Substitutions in a nanobody modelled against a virulence factor domain-containing protein

The target was a virulence factor domain-containing protein from Actinomycetota.

Target sequence: MGNRRRRKSELMIISWRDIPAQVTAESGDQREKLLLSDRFQHAIDRAATVAGLTETSAYVQEWRRHPEPLSGDLETELVALVRSLEERYDSDALESLVRNGGLAEDFADSQDTQDGPSGSGRQEKDQT

Starting nanobody, numbered sequentially along the chain: QVQLQESGGGLVQPGGSLRLSCAASGLSISLQMMSWYRQAPGKERELVATTAADDSRAQYADSVKGRFTISRDNAKNTVSLQMNSLKPEDTAVYYCNLLVQEGYSFDDYWGQGTQVTVSS

A model of the two together, with the target as the first chain:
Amino acid sequence: MGNRRRRKSELMIISWRDIPAQVTAESGDQREKLLLSDRFQHAIDRAATVAGLTETSAYVQEWRRHPEPLSGDLETELVALVRSLEERYDSDALESLVRNGGLAEDFADSQDTQDGPSGSGRQEKDQT
Amino acid sequence: QVQLQESGGGLVQPGGSLRLSCAASGLSISLQMMSWYRQAPGKERELVATTAADDSRAQYADSVKGRFTISRDNAKNTVSLQMNSLKPEDTAVYYCNLLVQEGYSFDDYWGQGTQVTVSS
Repeated sequence: MGNRRRRKSELMIISWRDIPAQVTAESGDQREKLLLSDRFQHAIDRAATVAGLTETSAYVQEWRRHPEPLSGDLETELVALVRSLEERYDSDALESLVRNGGLAEDFADSQDTQDGPSGSGRQEKDQT
Repeated sequence: QVQLQESGGGLVQPGGSLRLSCAASGLSISLQMMSWYRQAPGKERELVATTAADDSRAQYADSVKGRFTISRDNAKNTVSLQMNSLKPEDTAVYYCNLLVQEGYSFDDYWGQGTQVTVSS
């Protein structure tokens, strides 16, 4: 059917909590996506384990979206944003997020401990 | 193939209410993130409300907290947005969104949008 008013152009970062996973770009009828490198997926899996989010519904609730402006060439800006995220989230940044259950420090919830249980949460690692 | 269809938009006076509905077909929404977005003329699209498997943990934009309520009905494969105490700044096209993870890839599915206009 005829399109509503889809005259938008945007980039969309899809994150698990604060860890990015993918960028999607849309402009008119054009839509493209790029995944971040595998280290981000590893970080998300580890962060979910640290957070104790072992049930599928609990894990799925933590996906987030962050729109960004898209004003120029879709492919160029998509690649540029992905590169920017790859640079911003180096291994130290990702490790910090993992230690905090996928949350940037402003949302740390460590009532029992600051680092979570060390070495004990191994039951649901790579099957989620 | 996955399709989303919004309904319930329209013209309403300030202070009024509307209930938007989004029917999904081609995929069960029971474990999927469902969201409502809106885009006013000349503005970026913004997330309004999002929920996953448990509506009690829904998240809302600050501008709509206490006024809007997202809910899902998995049996009818629908998600709704109850919009109360509407203000002129709520005027926008409202979009339903479904985020699906398949392996390491994510696919967004968007509805066509429904216009909400709050004006006297």

All structures and binding outcomes described here were predicted by computation rather than measured.

1. The Y104→F/F106→R variant was examined for binding, and the prediction was a loss relative to the starting design. In the binder's CDR3, Y104 had rested against target Q41, while F106 had packed on target I14 and W63 and made backbone hydrogen bonds to Q22 and K33. The variant could not be placed with confidence. A charge in place of the F106 ring probably suited that nonpolar surface poorly, although the lost hydroxyl at 104 may also have mattered.

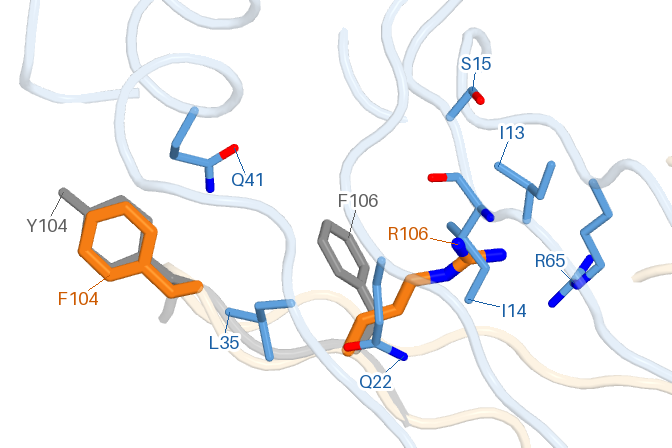
Y104→F/F106→R laid onto the earlier pose near target I14, Q22 and Q41, with old side chains gray, new ones orange and target residues blue. These views use one predicted model apiece and draw its polar contacts as dashes; only those that persist from model to model count as bonds in the text.

2. Applied to the working design, still the starting sequence, L31→I/S35→L was predicted to disfavor binding. In CDR1, L31 had only grazed target T56, S57 and V60, and S35 had lain just within reach of target R65. No reliable pose emerged. Leucine may have crowded the arginine, but such faint contacts did not establish a cause.

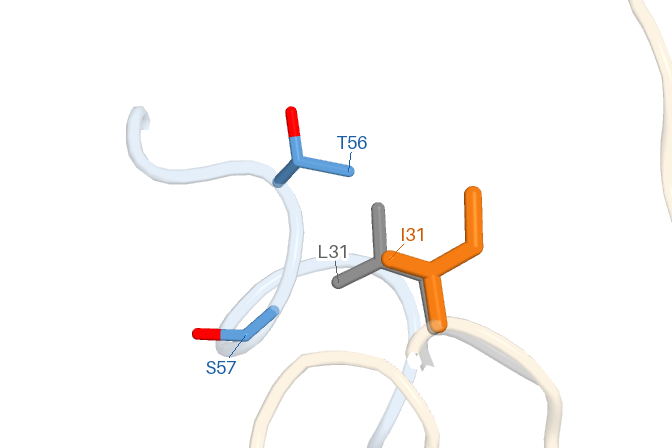
L31→I laid onto the earlier pose, with target T56 and S57.

3. Predicted binding under R57→Y was impaired. This CDR2 arginine had packed against and hydrogen-bonded to target Q61, and had formed a salt bridge with target E62. With tyrosine, the placement of the binder became uncertain. Losing the charge may have contributed, as may the difficulty of fitting a rigid ring where a flexible chain had lain.

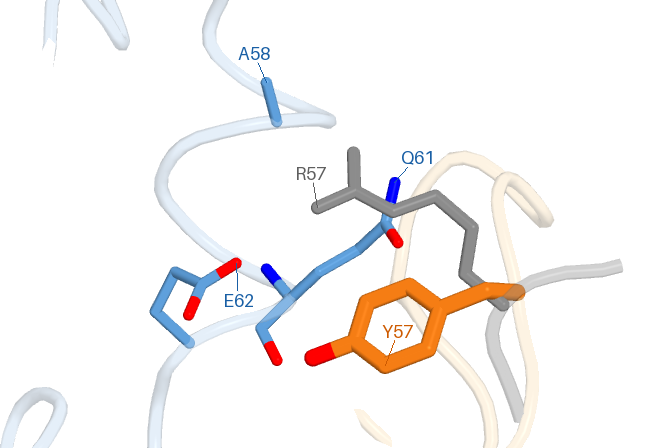
R57→Y laid onto the earlier pose, with target A58, Q61 and E62.

4. In this binder, L99→V reduced modelled binding. The CDR3 leucine had lain against I14 and R65 on the target's strands, and the variant yielded no dependable complex. Valine is shorter and branches closer to the backbone, so it probably could not fill the same space.

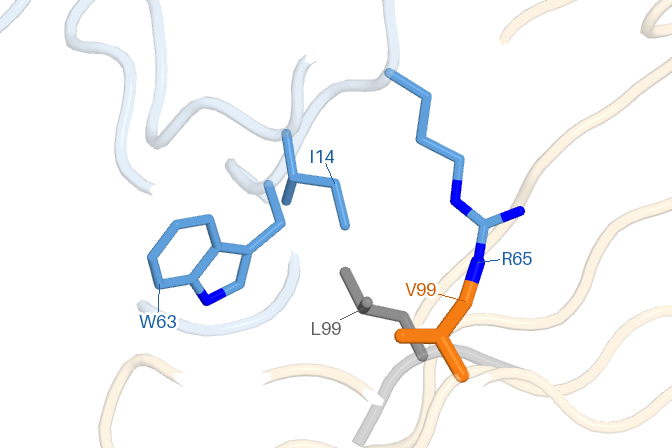
L99→V, with target I14, W63 and R65.

5. F106→S weakened predicted binding and left the pose unresolved. Serine could in principle keep the backbone hydrogen bonds to target Q22 and K33, but it had no ring to cover I14 and W63. Together with trial 1, this suggested a need for a large nonpolar side chain at binder position 106.

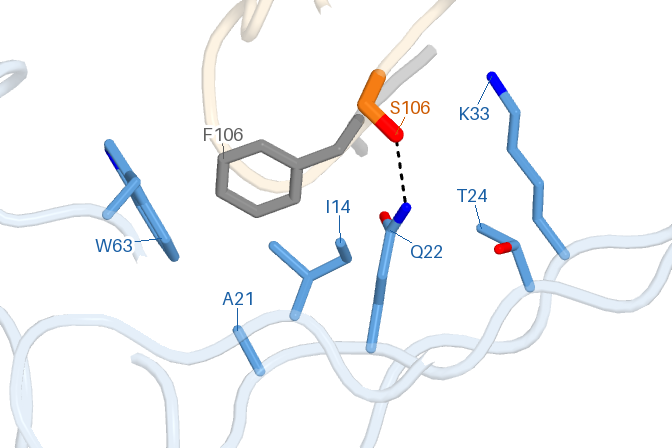
F106→S, with target I14, Q22, K33 and W63 among the residues drawn.

6. Binding after N97→D was predicted to be stronger. At the base of CDR3, a hydrogen bond to target R65 became a salt bridge, a plausible benefit of adding charge without changing size. The pose also shifted, so that pair may not have been the whole explanation. Binder M33 gained packing on target V60, and binder R57 and Q59 made new contacts with target Q61. Meanwhile, binder Y37 lost its hydrogen bond to R65, and R57 lost its packing on Q61 and its salt bridge with E62. The variant became the working design.

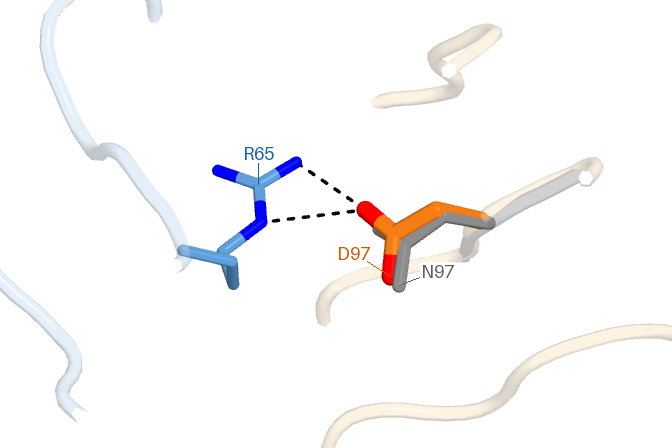
N97→D beside target R65, with the old binder laid onto the new pose.

7. For S56→R/Y109→R, the computed result was a loss of binding relative to the working design. Neither binder position, in CDR2 and CDR3 respectively, touched the target consistently before or after. The pose moved: binder L31 and Y104 gained packing on target S57 and I44, while binder M33, Y37 and R45 lost contacts with target V60, R65 and E10. Any effect of the arginines was presumably indirect, and both were discarded.

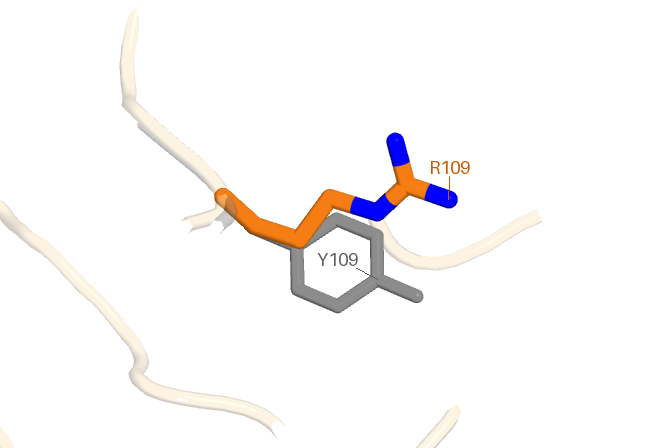
Y109→R, with the old binder laid onto the new pose and no target residue close enough to be drawn.

8. Applied to the working design, Q101→R/D108→W favored binding in the prediction. In CDR3, Q101 had by then no stable contact, whereas arginine lay against target W63. D108 had only packed on target R65. Tryptophan instead spread across target T24, E26, R31 and K33, hydrogen-bonding to E26 and making a backbone hydrogen bond with R31. Its broad ring probably suited the aliphatic parts of these strand residues. As the pose shifted, binder A53 and D54 gained backbone hydrogen bonds to target Q61, while binder M33 and Q59 lost contacts. Both substitutions were kept, although their contributions could not be separated here.

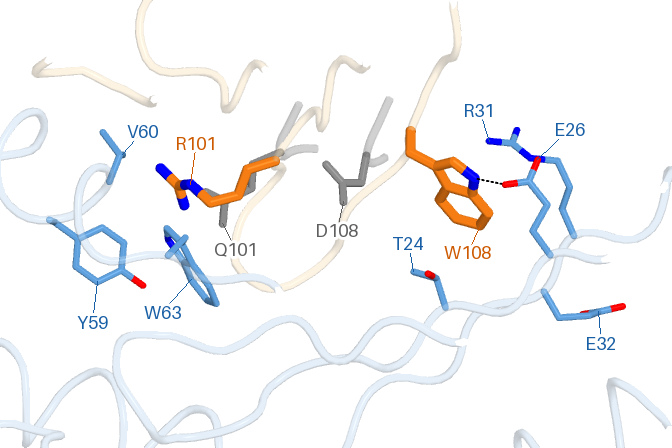
Q101→R/D108→W, with target T24, E26, R31 and W63 among the residues drawn.

9. Modelled binding under D107→E was severely impaired. The CDR3 aspartate had formed a salt bridge with target K33. Glutamate preserved the charge and added just one methylene group, yet no trustworthy pose was found. The position appeared to demand a particular geometry, with charge alone being insufficient.

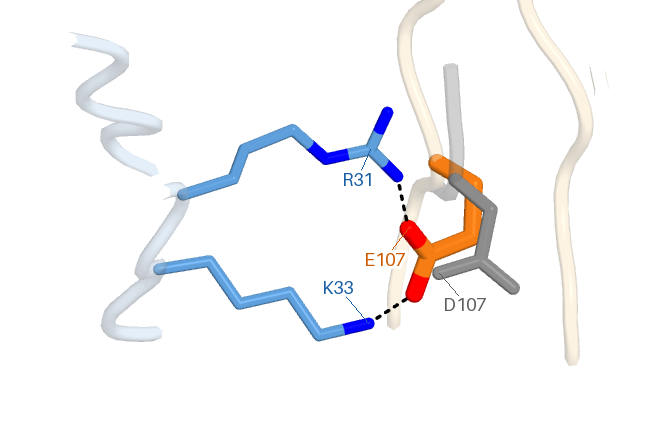
D107→E, with target R31 and K33.

10. In this binder, D54→S/W108→D sharply reduced predicted binding. In CDR2, serine packed on target Q61 where D54 had made a backbone hydrogen bond. Aspartate at 108 formed salt bridges with target K8 and R65, but gave up the tryptophan's contacts and sat near the like charge of target E26. Binder M33, Y37 and L47 gained contacts, while A53 and R57 each lost one with Q61. The new salt bridges seemed a poor exchange for broad packing, although the change at 54 may have shared responsibility.

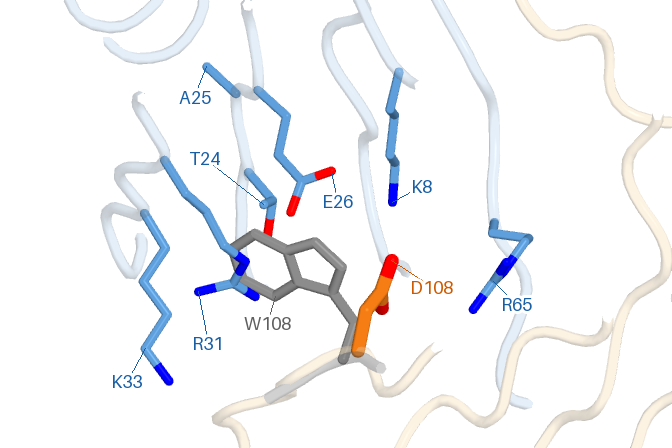
W108→D, with target K8, E26, R31 and R65 among the residues drawn.

11. V100→A improved predicted binding. Neither valine nor alanine at this CDR3 position held a lasting contact with the target, so the contacts did not explain the gain. The smaller side chain may have eased the conformation of the loop. A100 joined D97, R101 and W108 in the working design.

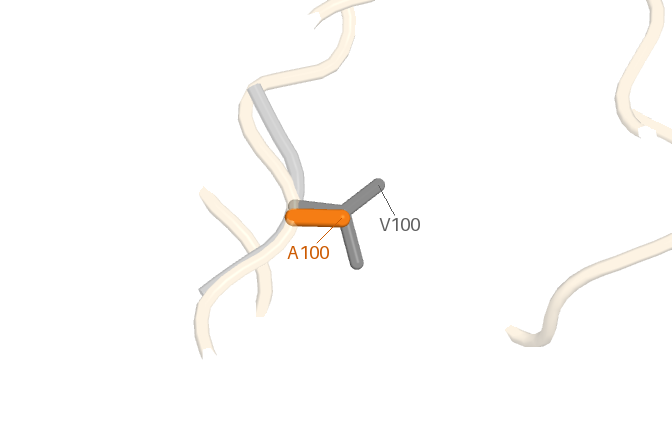
V100→A, with no target residue close enough to be drawn.

12. Binding after D107→F was computed to be much weaker. Phenylalanine could not replace the salt bridge with target K33, and the binder had no well-defined placement. As with glutamate, the result suggested that the site depended on the short acidic side chain.

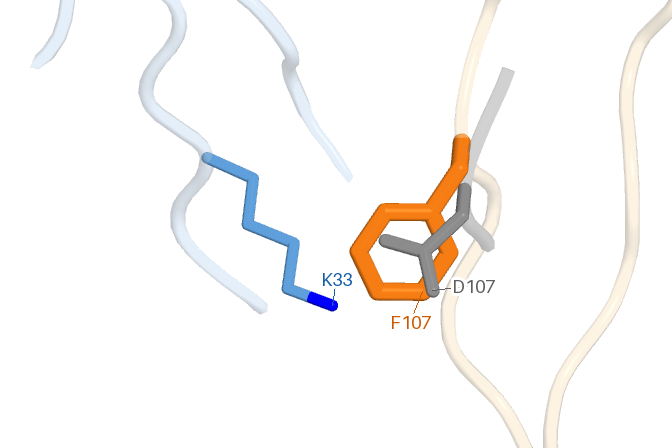
D107→F, with target K33.

13. When R57→L was examined, the prediction was approximate parity with the working design. Binder R57 was at this stage packing on target Q61 and again forming a salt bridge with E62. Leucine lost the salt bridge, but kept the packing and added a backbone hydrogen bond to Q61. Charge thus seemed dispensable here, and the loss with tyrosine, in an earlier background, may have reflected shape. R57 was retained.

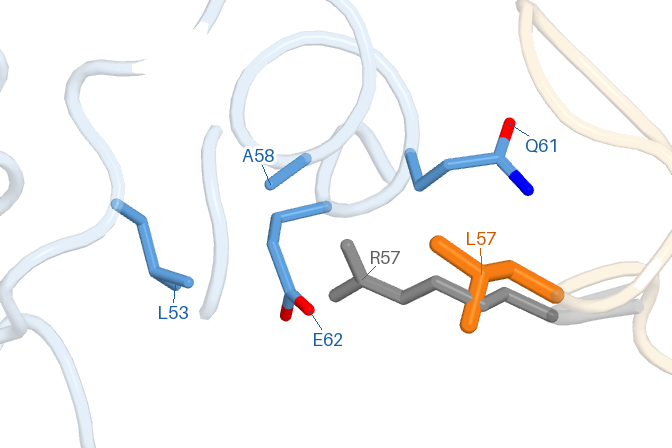
R57→L, with target L53, A58, Q61 and E62.

14. Applied to the working design, L31→Y/D97→N was predicted to favor binding. Binder L31 had packed only on target T56, whereas tyrosine covered T56, S57 and V60 along the helix. Restoring asparagine at 97 turned the salt bridge with target R65 back into a hydrogen bond, and binder S35 gained another to the same arginine. The wider reach of the ring was a plausible source of the gain, but neither substitution was tested alone in this background. Both were carried forward, so the charge introduced in trial 6 was evidently not essential.

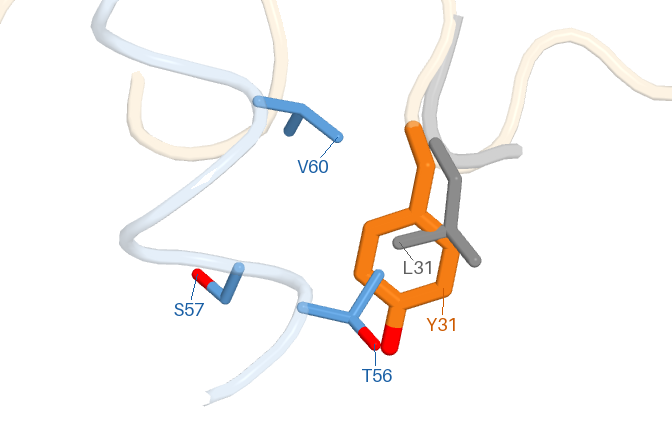
L31→Y, with target T56, S57 and V60.

15. Predicted binding under Y104→G was essentially preserved. The binder's tyrosine had packed on target Q41 and I44 and hydrogen-bonded to D45, whereas glycine merely brushed target L35. Binder R101 gained a hydrogen bond to Q41, which may have compensated. The ring appeared to matter less than its contacts implied, but with no clear gain the working design kept Y104.

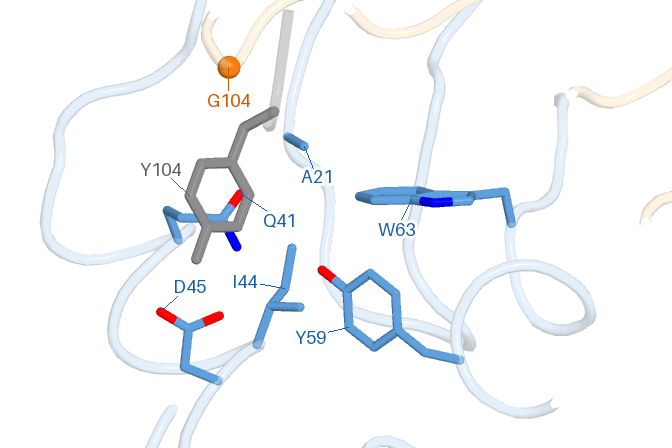
Y104→G, with target Q41, I44 and D45 among the residues drawn.

16. In this binder, D107→P greatly reduced modelled binding, and no credible pose was obtained. Proline removed the charge that had paired with target K33, and may also have distorted the backbone between binder F106 and W108. Like glutamate and phenylalanine, it could not stand in for aspartate.

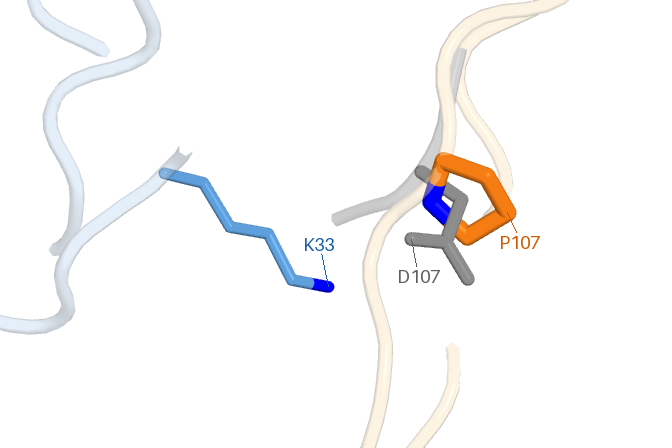
D107→P laid onto the earlier pose, with target K33.

The best design overall was that of trial 14, which differed from the start by L31→Y/V100→A/Q101→R/D108→W. Its predicted binding was far better than that of the starting nanobody, and its interface was modelled with confidence.

Final sequence: QVQLQESGGGLVQPGGSLRLSCAASGLSISYQMMSWYRQAPGKERELVATTAADDSRAQYADSVKGRFTISRDNAKNTVSLQMNSLKPEDTAVYYCNLLAREGYSFDWYWGQGTQVTVSS

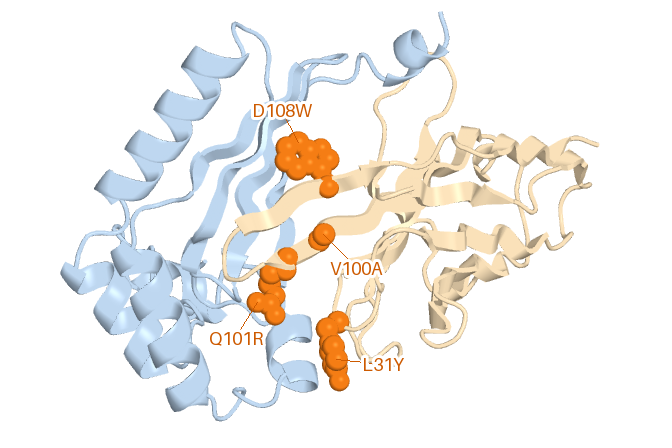
The final complex, with the target pale blue, the binder pale orange and the side chains that differ from the start shown as orange spheres.

Against this target, the predictions favored a CDR3 closely fitted to the strands. Binder L99 and F106 supplied nonpolar bulk at target I14, and D107 provided a short acid for target K33. The better designs also placed W108 across target T24, E26, R31 and K33, R101 on target W63, and Y31 on the helix at T56, S57 and V60, although each of these arrived in a pair. Alanine was preferred to valine at binder position 100. Target R65 accepted either asparagine or aspartate at binder position 97, and target Q61 was held by CDR2 packing and backbone hydrogen bonds. There was latitude for leucine at binder position 57 and glycine at 104. The predictions argued against replacing D107, shortening L99, making 106 small or charged, placing tyrosine at 57, or adding arginines together at 56 and 109. They also suggested that aromatic packing at 108 should not be traded for salt bridges.